The starting design is a helical minibinder of 94 residues, modelled against a DUF3000 domain-containing protein from Actinomycetota. Its fifth helix lies along a largely hydrophobic stretch of the target, with the second helix against a proline-rich loop and the fourth beside acidic side chains. All structures and effects on binding described here come from computation, not experiment.

Target: MGPTSVPPDPFRRAVEGLRSVHPRAEILLEEITAPKRLAPYAFALGATVLRHDDEVATGRLVLLHDPAGHEAWEGTLRLVTYVTADVEPEIAADQMLPEVSWSWLIDALSAAGAGHRAAGGTVTQTLSTRFGGLAGEPAAADVELRASWTPLDPDELGAHLEAWCVLLASTAGLPPPGVALLPTSA

Starting binder: SNVPKIQKMSEEDIEELLERVREFIEEYYGKEVSPEDIDKIVDLIRDLLRKLKAGEDKHEAAREALEEAREAFSPDQLKVFFALFLLLRNLVFN

Predicted complex (target, then binder):
Amino acid sequence: MGPTSVPPDPFRRAVEGLRSVHPRAEILLEEITAPKRLAPYAFALGATVLRHDDEVATGRLVLLHDPAGHEAWEGTLRLVTYVTADVEPEIAADQMLPEVSWSWLIDALSAAGAGHRAAGGTVTQTLSTRFGGLAGEPAAADVELRASWTPLDPDELGAHLEAWCVLLASTAGLPPPGVALLPTSA
Amino acid sequence: SNVPKIQKMSEEDIEELLERVREFIEEYYGKEVSPEDIDKIVDLIRDLLRKLKAGEDKHEAAREALEEAREAFSPDQLKVFFALFLLLRNLVFN
């Protein structure tokens, strides 16, 4: 790799914001190799969400920057996410899960003051029903959110990551920090 | 153990859990749902847990609760109920 120029100022500030967030202990963030073909500048985070040492959800969040702008983004920065969780079949089959999952993202961004535009994405529910010799075992079921949105202010990327961590917590079913919802007896 | 977790809980344990559920709703969703909405959501959770404690089939009880919530709640209330359902899934299904 030859010499690289200093990243553009909006991207550098955005990455500094993302690096400044230290979420609750159940959410393990790590910097991962960023995709090289989506934009001139990229930064990527992977997340693993744990509940009592079990992985209950995972996610990726990618910051993209193209100083020339991008018509579909309506801007020069873009956040792209992929979040997935294994869930019980009753949850995966519920017709309201896509709308609820999408609202978790949008409401988290709003609550964090993470100004954005051009949000879009999909929610995918997977349920496998077993027949014949496989009948009687629960089908695997999961939910997957793929989304992207344009942050309005590169100085607010910390708020966007905080919102994303709230989305992860909601998808994983985590209680508020420091609150145990299940009895500690037994 | 083959005994469902909910059947090991006393009535007092269930009411303590429901108080923690109220705290969860207030902290994460208190600006989005009214106190009256919180009461309705907690009541539906209580009914679900009581059915499970009484031995109703967990898959049928879960489907009934999700159907009732879908029919009775606004989108804001459903968002809260779904978050709680996911939170409680180990208690409901184990």
């Amino acid at each position: 790799m030859g010499p690289t120029s200093v990243p553009p100022d909006p991207f550098r500030r955005a990455v500094e914001g993302l690096r400044s967030v230290h979420p609750r202990a159940e959410i393990l963030l790590e910097e991962i190799t960023a995709p090289k073909r989506l934009a001139p500048y990229a930064f990527a985070l992977g997340a693993t969400v744990l509940r009592h040492d079990d992985e209950v959800a995972t996610g990726r969040l990618v910051l993209l920057h193209d100083p020339a702008g991008h018509e579909a983004w309506e801007g020069t920065l873009r956040l792209v996410t992929y979040v997935t969780a294994d869930v019980e079949p009753e949850i995966a089959a519920d017709q309201m899960l896509p709308e609820v999952s999408w609202s978790w993202l949008i409401d988290a961004l709003s609550a964090a003051g993470a100004g954005h535009r051009a949000a879009g994405g999909t929610v995918t529910q997977t349920l496998s029903t077993r027949f014949g010799g496989l009948a009687g075992e629960p089908a695997a079921a999961d939910v997957e959110l793929r989304a992207s949105w344009t942050p309005l202010d590169p100085d607010e990327l910390g708020a966007h990551l905080e919102a994303w961590c709230v989305l992860l917590a909601s998808t994983a079913g985590l209680p508020p920090p420091g609150v145990a919802l299940l009895p500690t007896s037994a | 153990s083959n005994v469902p977790k909910i059947q090991k809980m006393s009535e007092e344990d269930i009411e303590e859990l429901l108080e923690r559920v109220r705290e969860f709703i207030e902290e994460y969703y208190g600006k989005e749902v009214s106190p009256e909405d919180i009461d309705k959501i907690v009541d539906l959770i209580r009914d679900l847990l009581r059915k499970l404690k009484a031995g109703e089939d967990k898959h049928e009880a879960a489907r009934e609760a999700l159907e009732e919530a879908r029919e009775a709640f606004s989108p804001d209330q459903l968002k809260v109920f779904f978050a709680l359902f996911l939170l409680l899934r180990n208690l409901v299904f184990n």

The best design so far, called the parent sequence, is the basis and comparison for each variant.

## R70H/F82E

Binder R70, in helix 4, forms a salt bridge with target D94, while F82, in helix 5, packs against target D94, L97 and V100. What does R70H/F82E do? It is computed to be unfavorable. H70 hydrogen-bonds to D94, but E82 loses L97 and brings its negative charge close to D94, a plausible cost in this pose.

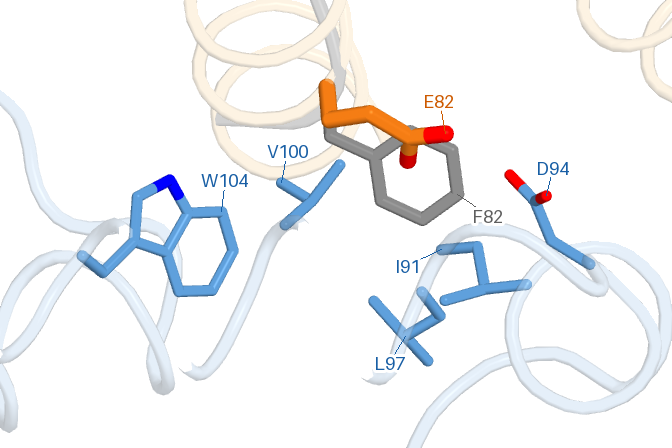
F82E near target D94, L97 and V100, with the old side chain gray, the new one orange and target residues blue. Each close-up shows one of several predicted models, with close polar atoms joined by dashes; some don't hold up in repeat predictions, and the text doesn't count them.

## R70H/F81Y

Binder F81, in helix 5, has no steady target contact. What if the R70 salt bridge is traded through R70H/F81Y? This variant is predicted to bind far better and becomes the parent sequence. H70 hydrogen-bonds to target D94 and packs against Q95, while Y81 still makes no steady contact. Binder R89 gains target I91 and the T171 backbone, so the benefit may be indirect, and neither edit can claim it alone.

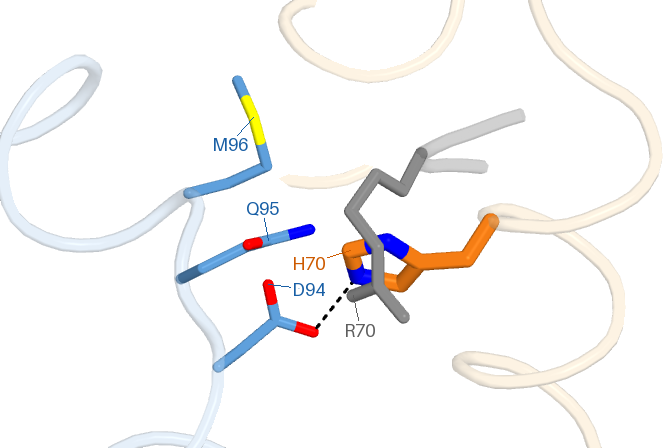
R70H beside target D94, Q95 and M96.

## F24L/R89D

Binder F24, in helix 2, rests on target P176, and R89, in helix 5, touches target I91 and the T171 backbone. How does F24L/R89D fare? It is expected to hurt greatly. L24 keeps P176, but D89 loses both of arginine's partners and sits near target E88. Lost reach and charge repulsion are likely causes.

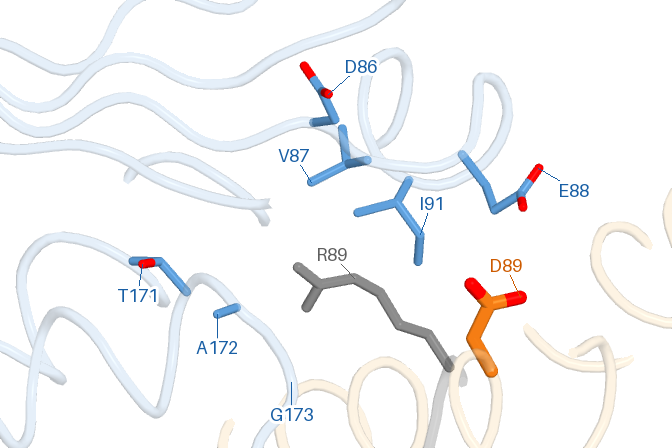
R89D among target E88, I91 and T171.

## K5R/L78V/N94Q

In the binder, K5 of helix 1 grazes target H52, L78 of helix 5 packs against target M96, and terminal N94 has no steady partner. What follows from K5R/L78V/N94Q? Binding is predicted to be worse. R5 only brushes target L182, Q94 stays free and the shorter V78 hardly reaches M96. With contacts gained elsewhere, the cause is unclear.

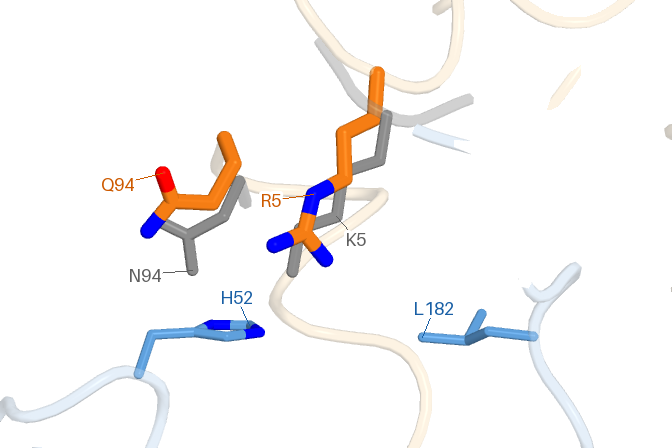
K5R and N94Q with target H52 and L182.

## R20K/L88Y

Binder R20, in helix 2, hydrogen-bonds to the backbone of target A180, while L88, in helix 5, skims target L181. Does R20K/L88Y make a difference? The computed effect is about neutral, and the parent sequence stays. K20 loses the hydrogen bond, while Y88 spreads over target P175, V179 and L181. Loss and gain may cancel.

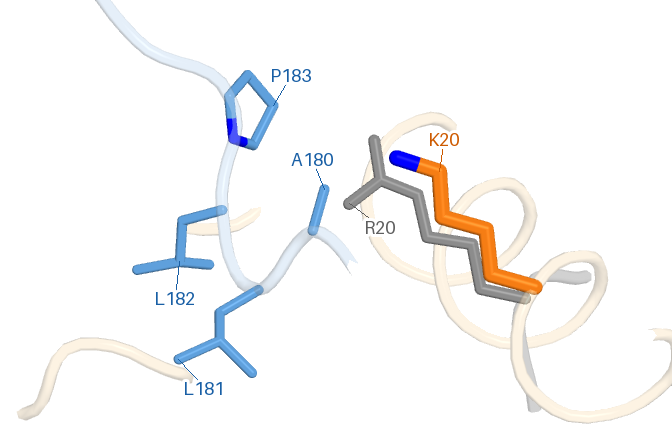
R20K beside target A180, L181 and L182.

## F82H/L86A

In binder helix 5, F82 covers target D94, M96, L97 and V100, and L86 meets target I91 and W104. What comes of F82H/L86A? The pair is computed to be strongly unfavorable. H82 loses M96 and L97, and A86 only skirts W104, probably leaving this hydrophobic patch underfilled.

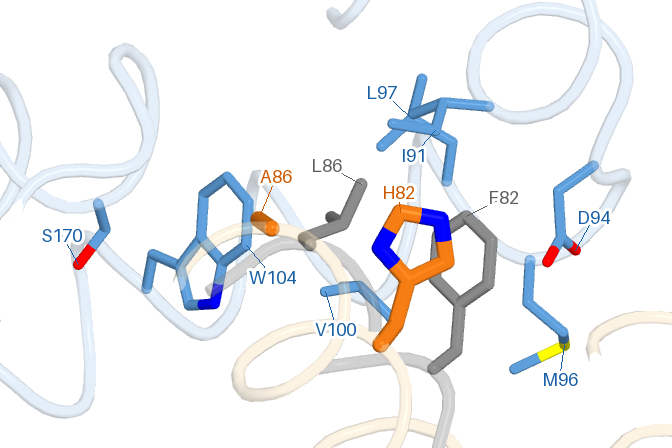
F82H and L86A near target I91, L97, V100 and W104.

## F85N/L87Q

Also in binder helix 5, F85 contacts target I91 and L87 contacts target L181. What is the effect of F85N/L87Q? The model predicts much worse binding. N85 scarcely reaches I91, and Q87 leaves L181 for target W104 and a hydrogen bond to S170. That bond apparently cannot repay the lost nonpolar packing.

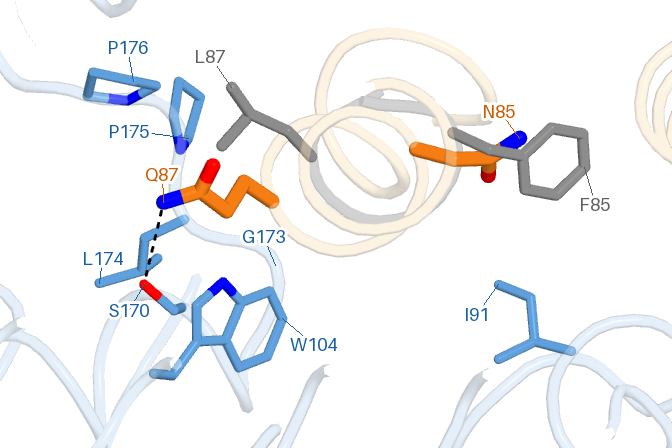
F85N and L87Q near target I91, W104 and S170.

## E71K/L86F

Binder E71, in helix 4, has no steady partner, while L86 lies against target I91 and W104. How does E71K/L86F compare? It is expected to help and becomes the parent sequence. K71 stays off the interface, but F86 keeps both contacts and adds target V87, L97, T171 and G173. The larger ring probably fills the hollow better, though the edits are not tested separately.

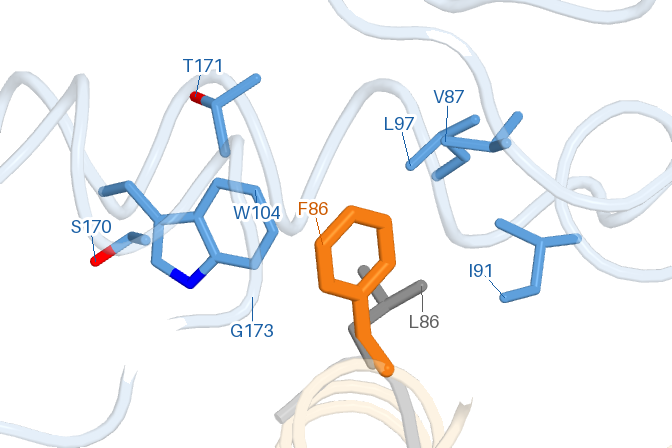
L86F among target V87, I91, L97, W104, T171 and G173.

## L17M/R20M/F82V

In binder helix 2, L17 touches target L181 and L182, and R20 bonds to the target backbone at A180 and L182. F82 still spans its patch around target L97. Where does L17M/R20M/F82V lead? It is computed to be highly unfavorable. M17 slides toward target P183, M20 cannot make arginine's hydrogen bonds, and V82 keeps only M96 and V100. Any of these could contribute.

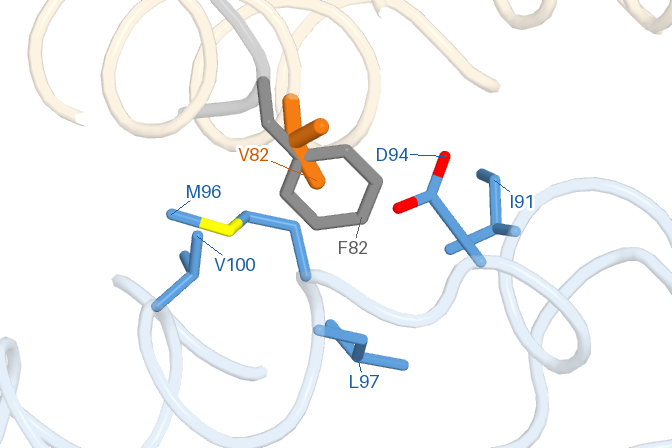
F82V facing target D94, M96, L97 and V100.

## F24M/A83V/F93W

Binder F24 sits on target P176, while in helix 5, A83 grazes target V100 and F93 lies on target E88 and E90. What happens with F24M/A83V/F93W? The variant is predicted to bind worse. Yet M24 adds target V179 and L181, V83 reaches W104, and W93 adds I91 and a hydrogen bond to E90. These gains do not explain the result.

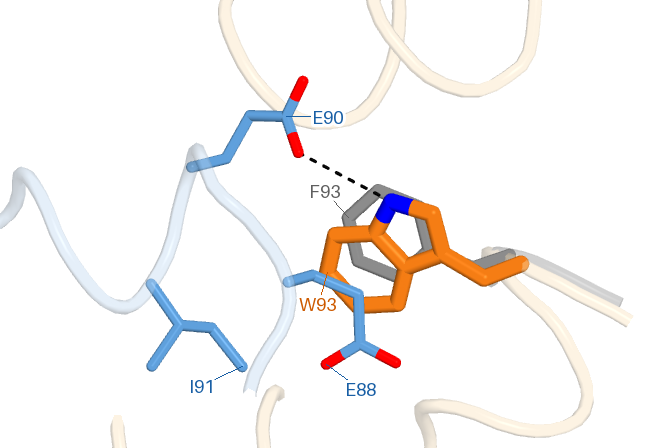
F93W beside target E88, E90 and I91.

## N90G/F93D

Near the end of binder helix 5, N90 packs against target R51 and F93 against target E88 and E90. What does N90G/F93D bring? It is expected to hurt badly. D93 forms a salt bridge with R51, but the ring's packing is gone and G90 hardly touches the target. Glycine may also loosen the helix.

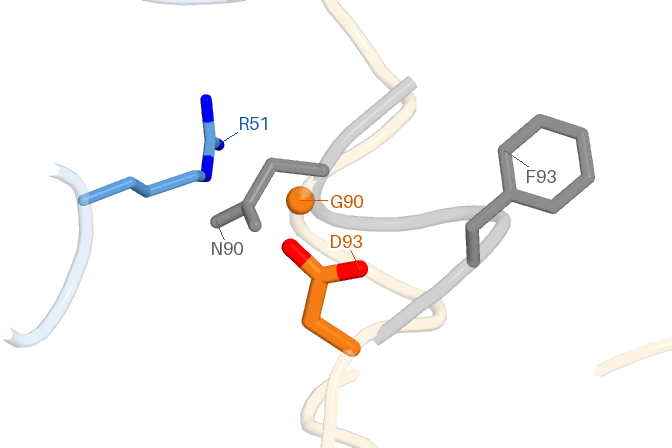
N90G and F93D near target R51, with the old binder laid onto the new pose.

## L66M/L87Q

Binder L66, in helix 4, touches target E90, and L87 now nestles against target L174, P175 and L181. How does L66M/L87Q turn out? The computed effect is unfavorable. M66 adds target I91, while Q87 swaps its packing for a hydrogen bond to the L174 backbone. Both variants with Q87 lose ground, suggesting that this loop prefers a nonpolar neighbor.

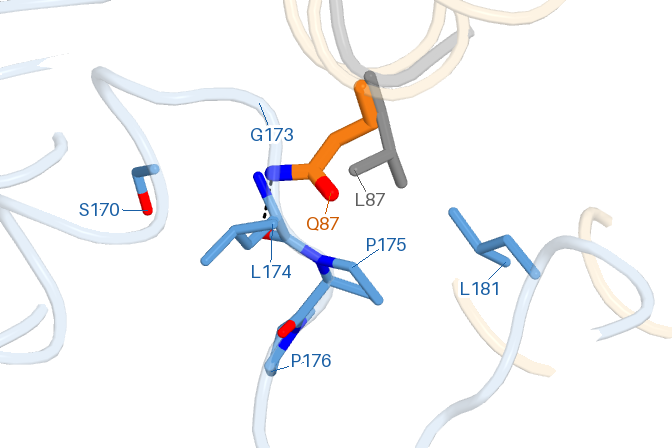
L87Q beside target L174, P175 and L181.

## R20H/F82M/L87F

Binder R20 holds the target backbone at A180 and L182, F82 covers target M96 and L97 among others, and L87 meets the loop around target P175. What about R20H/F82M/L87F? Worse binding is predicted. F87 adds target S170 and G173, but H20 loses the L182 bond and M82 loses M96 and L97. The losses may outweigh the extra ring.

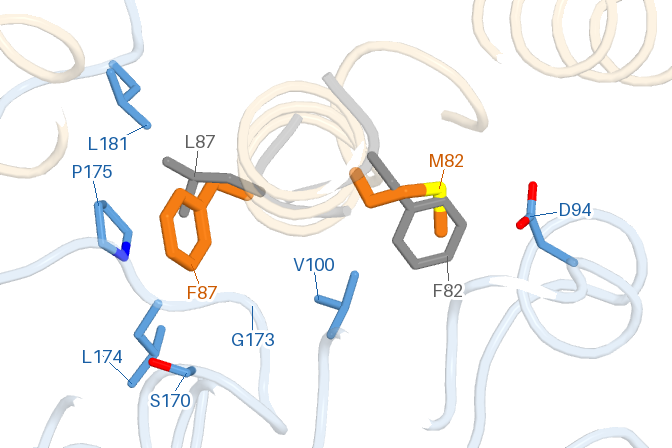
F82M and L87F with target D94, V100, G173, P175 and L181.

## Y28N/F82Q

Binder Y28, in helix 2, leans on target P176, and F82 reaches target L97. How is Y28N/F82Q likely to do? It is computed to be very unfavorable. N28 has no steady contact, Q82 misses L97, and binder L17 and R20 both lose target L182. Helix 2 may rely on tyrosine's ring to stay seated.

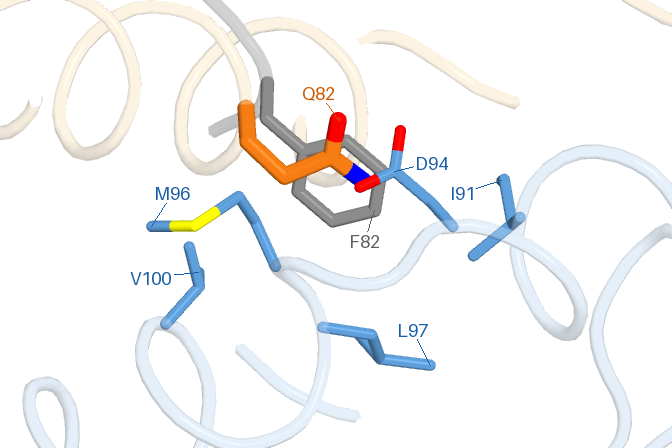
F82Q near target D94, M96, L97 and V100.

## L66I/R89Y

Binder L66 contacts target E90, while R89 packs against target I91 and forms a salt bridge with E88. What results from L66I/R89Y? The variant is predicted to bind far worse, and its pose shifts. I66 adds I91, but Y89 retains only packing on E88. As with R89D, removing the long cation is the likely problem.

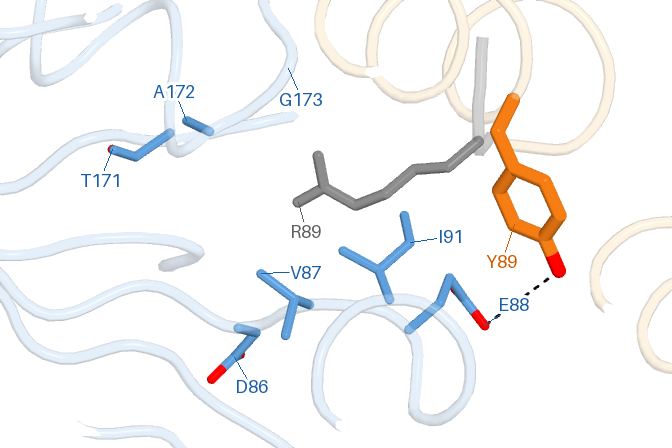
R89Y among target D86, E88, I91 and T171.

## L78V/F82E/A83V

Along binder helix 5, L78 touches target M96, F82 spans target D94 to V100, and A83 brushes V100. What does L78V/F82E/A83V do? The combination is computed to be favorable and becomes the parent sequence. The pose shifts: V78 meets target E99 and V100, and V83 has no steady contact. E82 packs against target V100 and W104 and hydrogen-bonds to S103, despite nearby D107. Binder F85 now covers the patch that F82 held. Each edit appeared earlier in a losing variant, so the gain probably depends on this new seating.

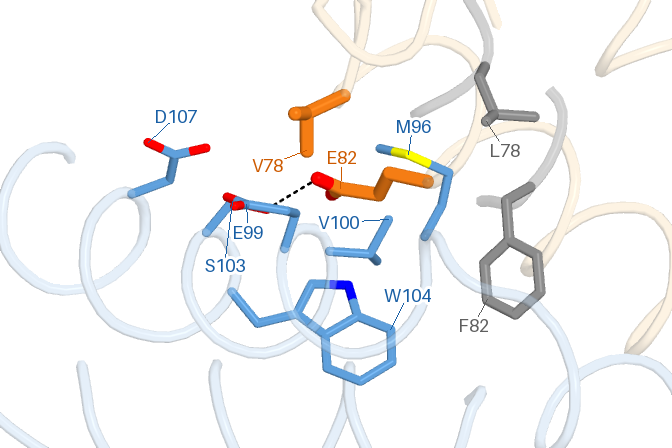
L78V and F82E near target E99, V100, S103, W104 and D107, with the old binder laid onto the new pose.

## V78L/L91V

Binder V78 touches target E99 and V100, and L91, late in helix 5, touches target L181. Does V78L/L91V matter? Predicted binding is essentially unchanged, so the parent sequence stays. L78 keeps E99 and V91 only grazes L181, suggesting some tolerance for size at both positions.

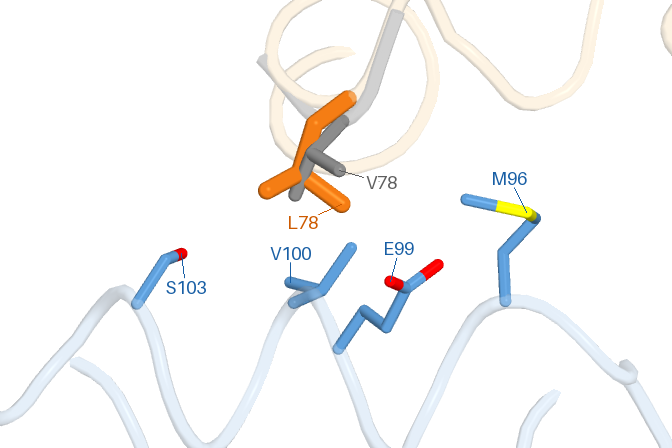
V78L near target E99 and V100.

## What the target favors

The best design carries R70H/E71K/L78V/F81Y/F82E/A83V/L86F and is predicted to bind far better than the start, with a confidently modelled interface.

Final binder: SNVPKIQKMSEEDIEELLERVREFIEEYYGKEVSPEDIDKIVDLIRDLLRKLKAGEDKHEAAREALEEAHKAFSPDQVKVYEVLFFLLRNLVFN

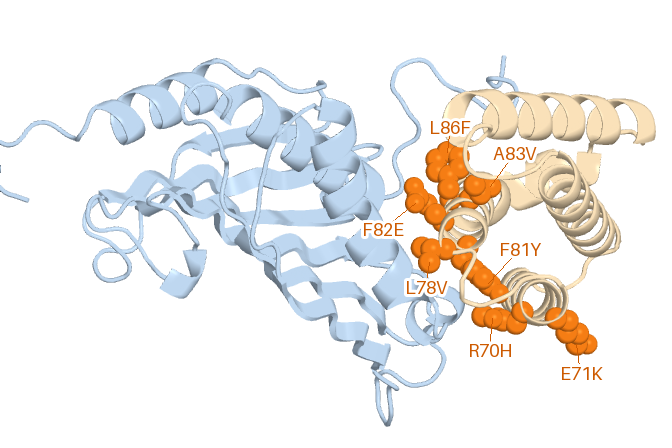
The whole final complex, target pale blue and binder pale orange, with side chains that differ from the start as orange spheres.

The predictions favor large hydrophobic side chains on binder helix 5. In the final pose, F85 covers target I91, M96, L97 and V100, while F86 has moved to target P175, P176 and L181. Binder F24 and Y28 hold the same proline-rich loop, and F93 rests on target E88.

Around that core, they favor well-placed polar groups. Binder R89 pairs with target E88 and bonds to nearby backbone, and N90 bonds to target R51 and the G173 backbone. Binder H59 and H70 meet target E90 and D94, K79 pairs with target D107, and R20 reaches the target L181 backbone.

Binder position 82 depends on context: every replacement for phenylalanine belongs to a losing variant, except glutamate in the shifted pose, where F85 takes over. Since edits always come in groups, single-position lessons remain inferences. Still, the predictions argue against replacing binder R89, shrinking positions 28, 85 or 86, and trading the packing of L87 or F93 for a lone polar contact.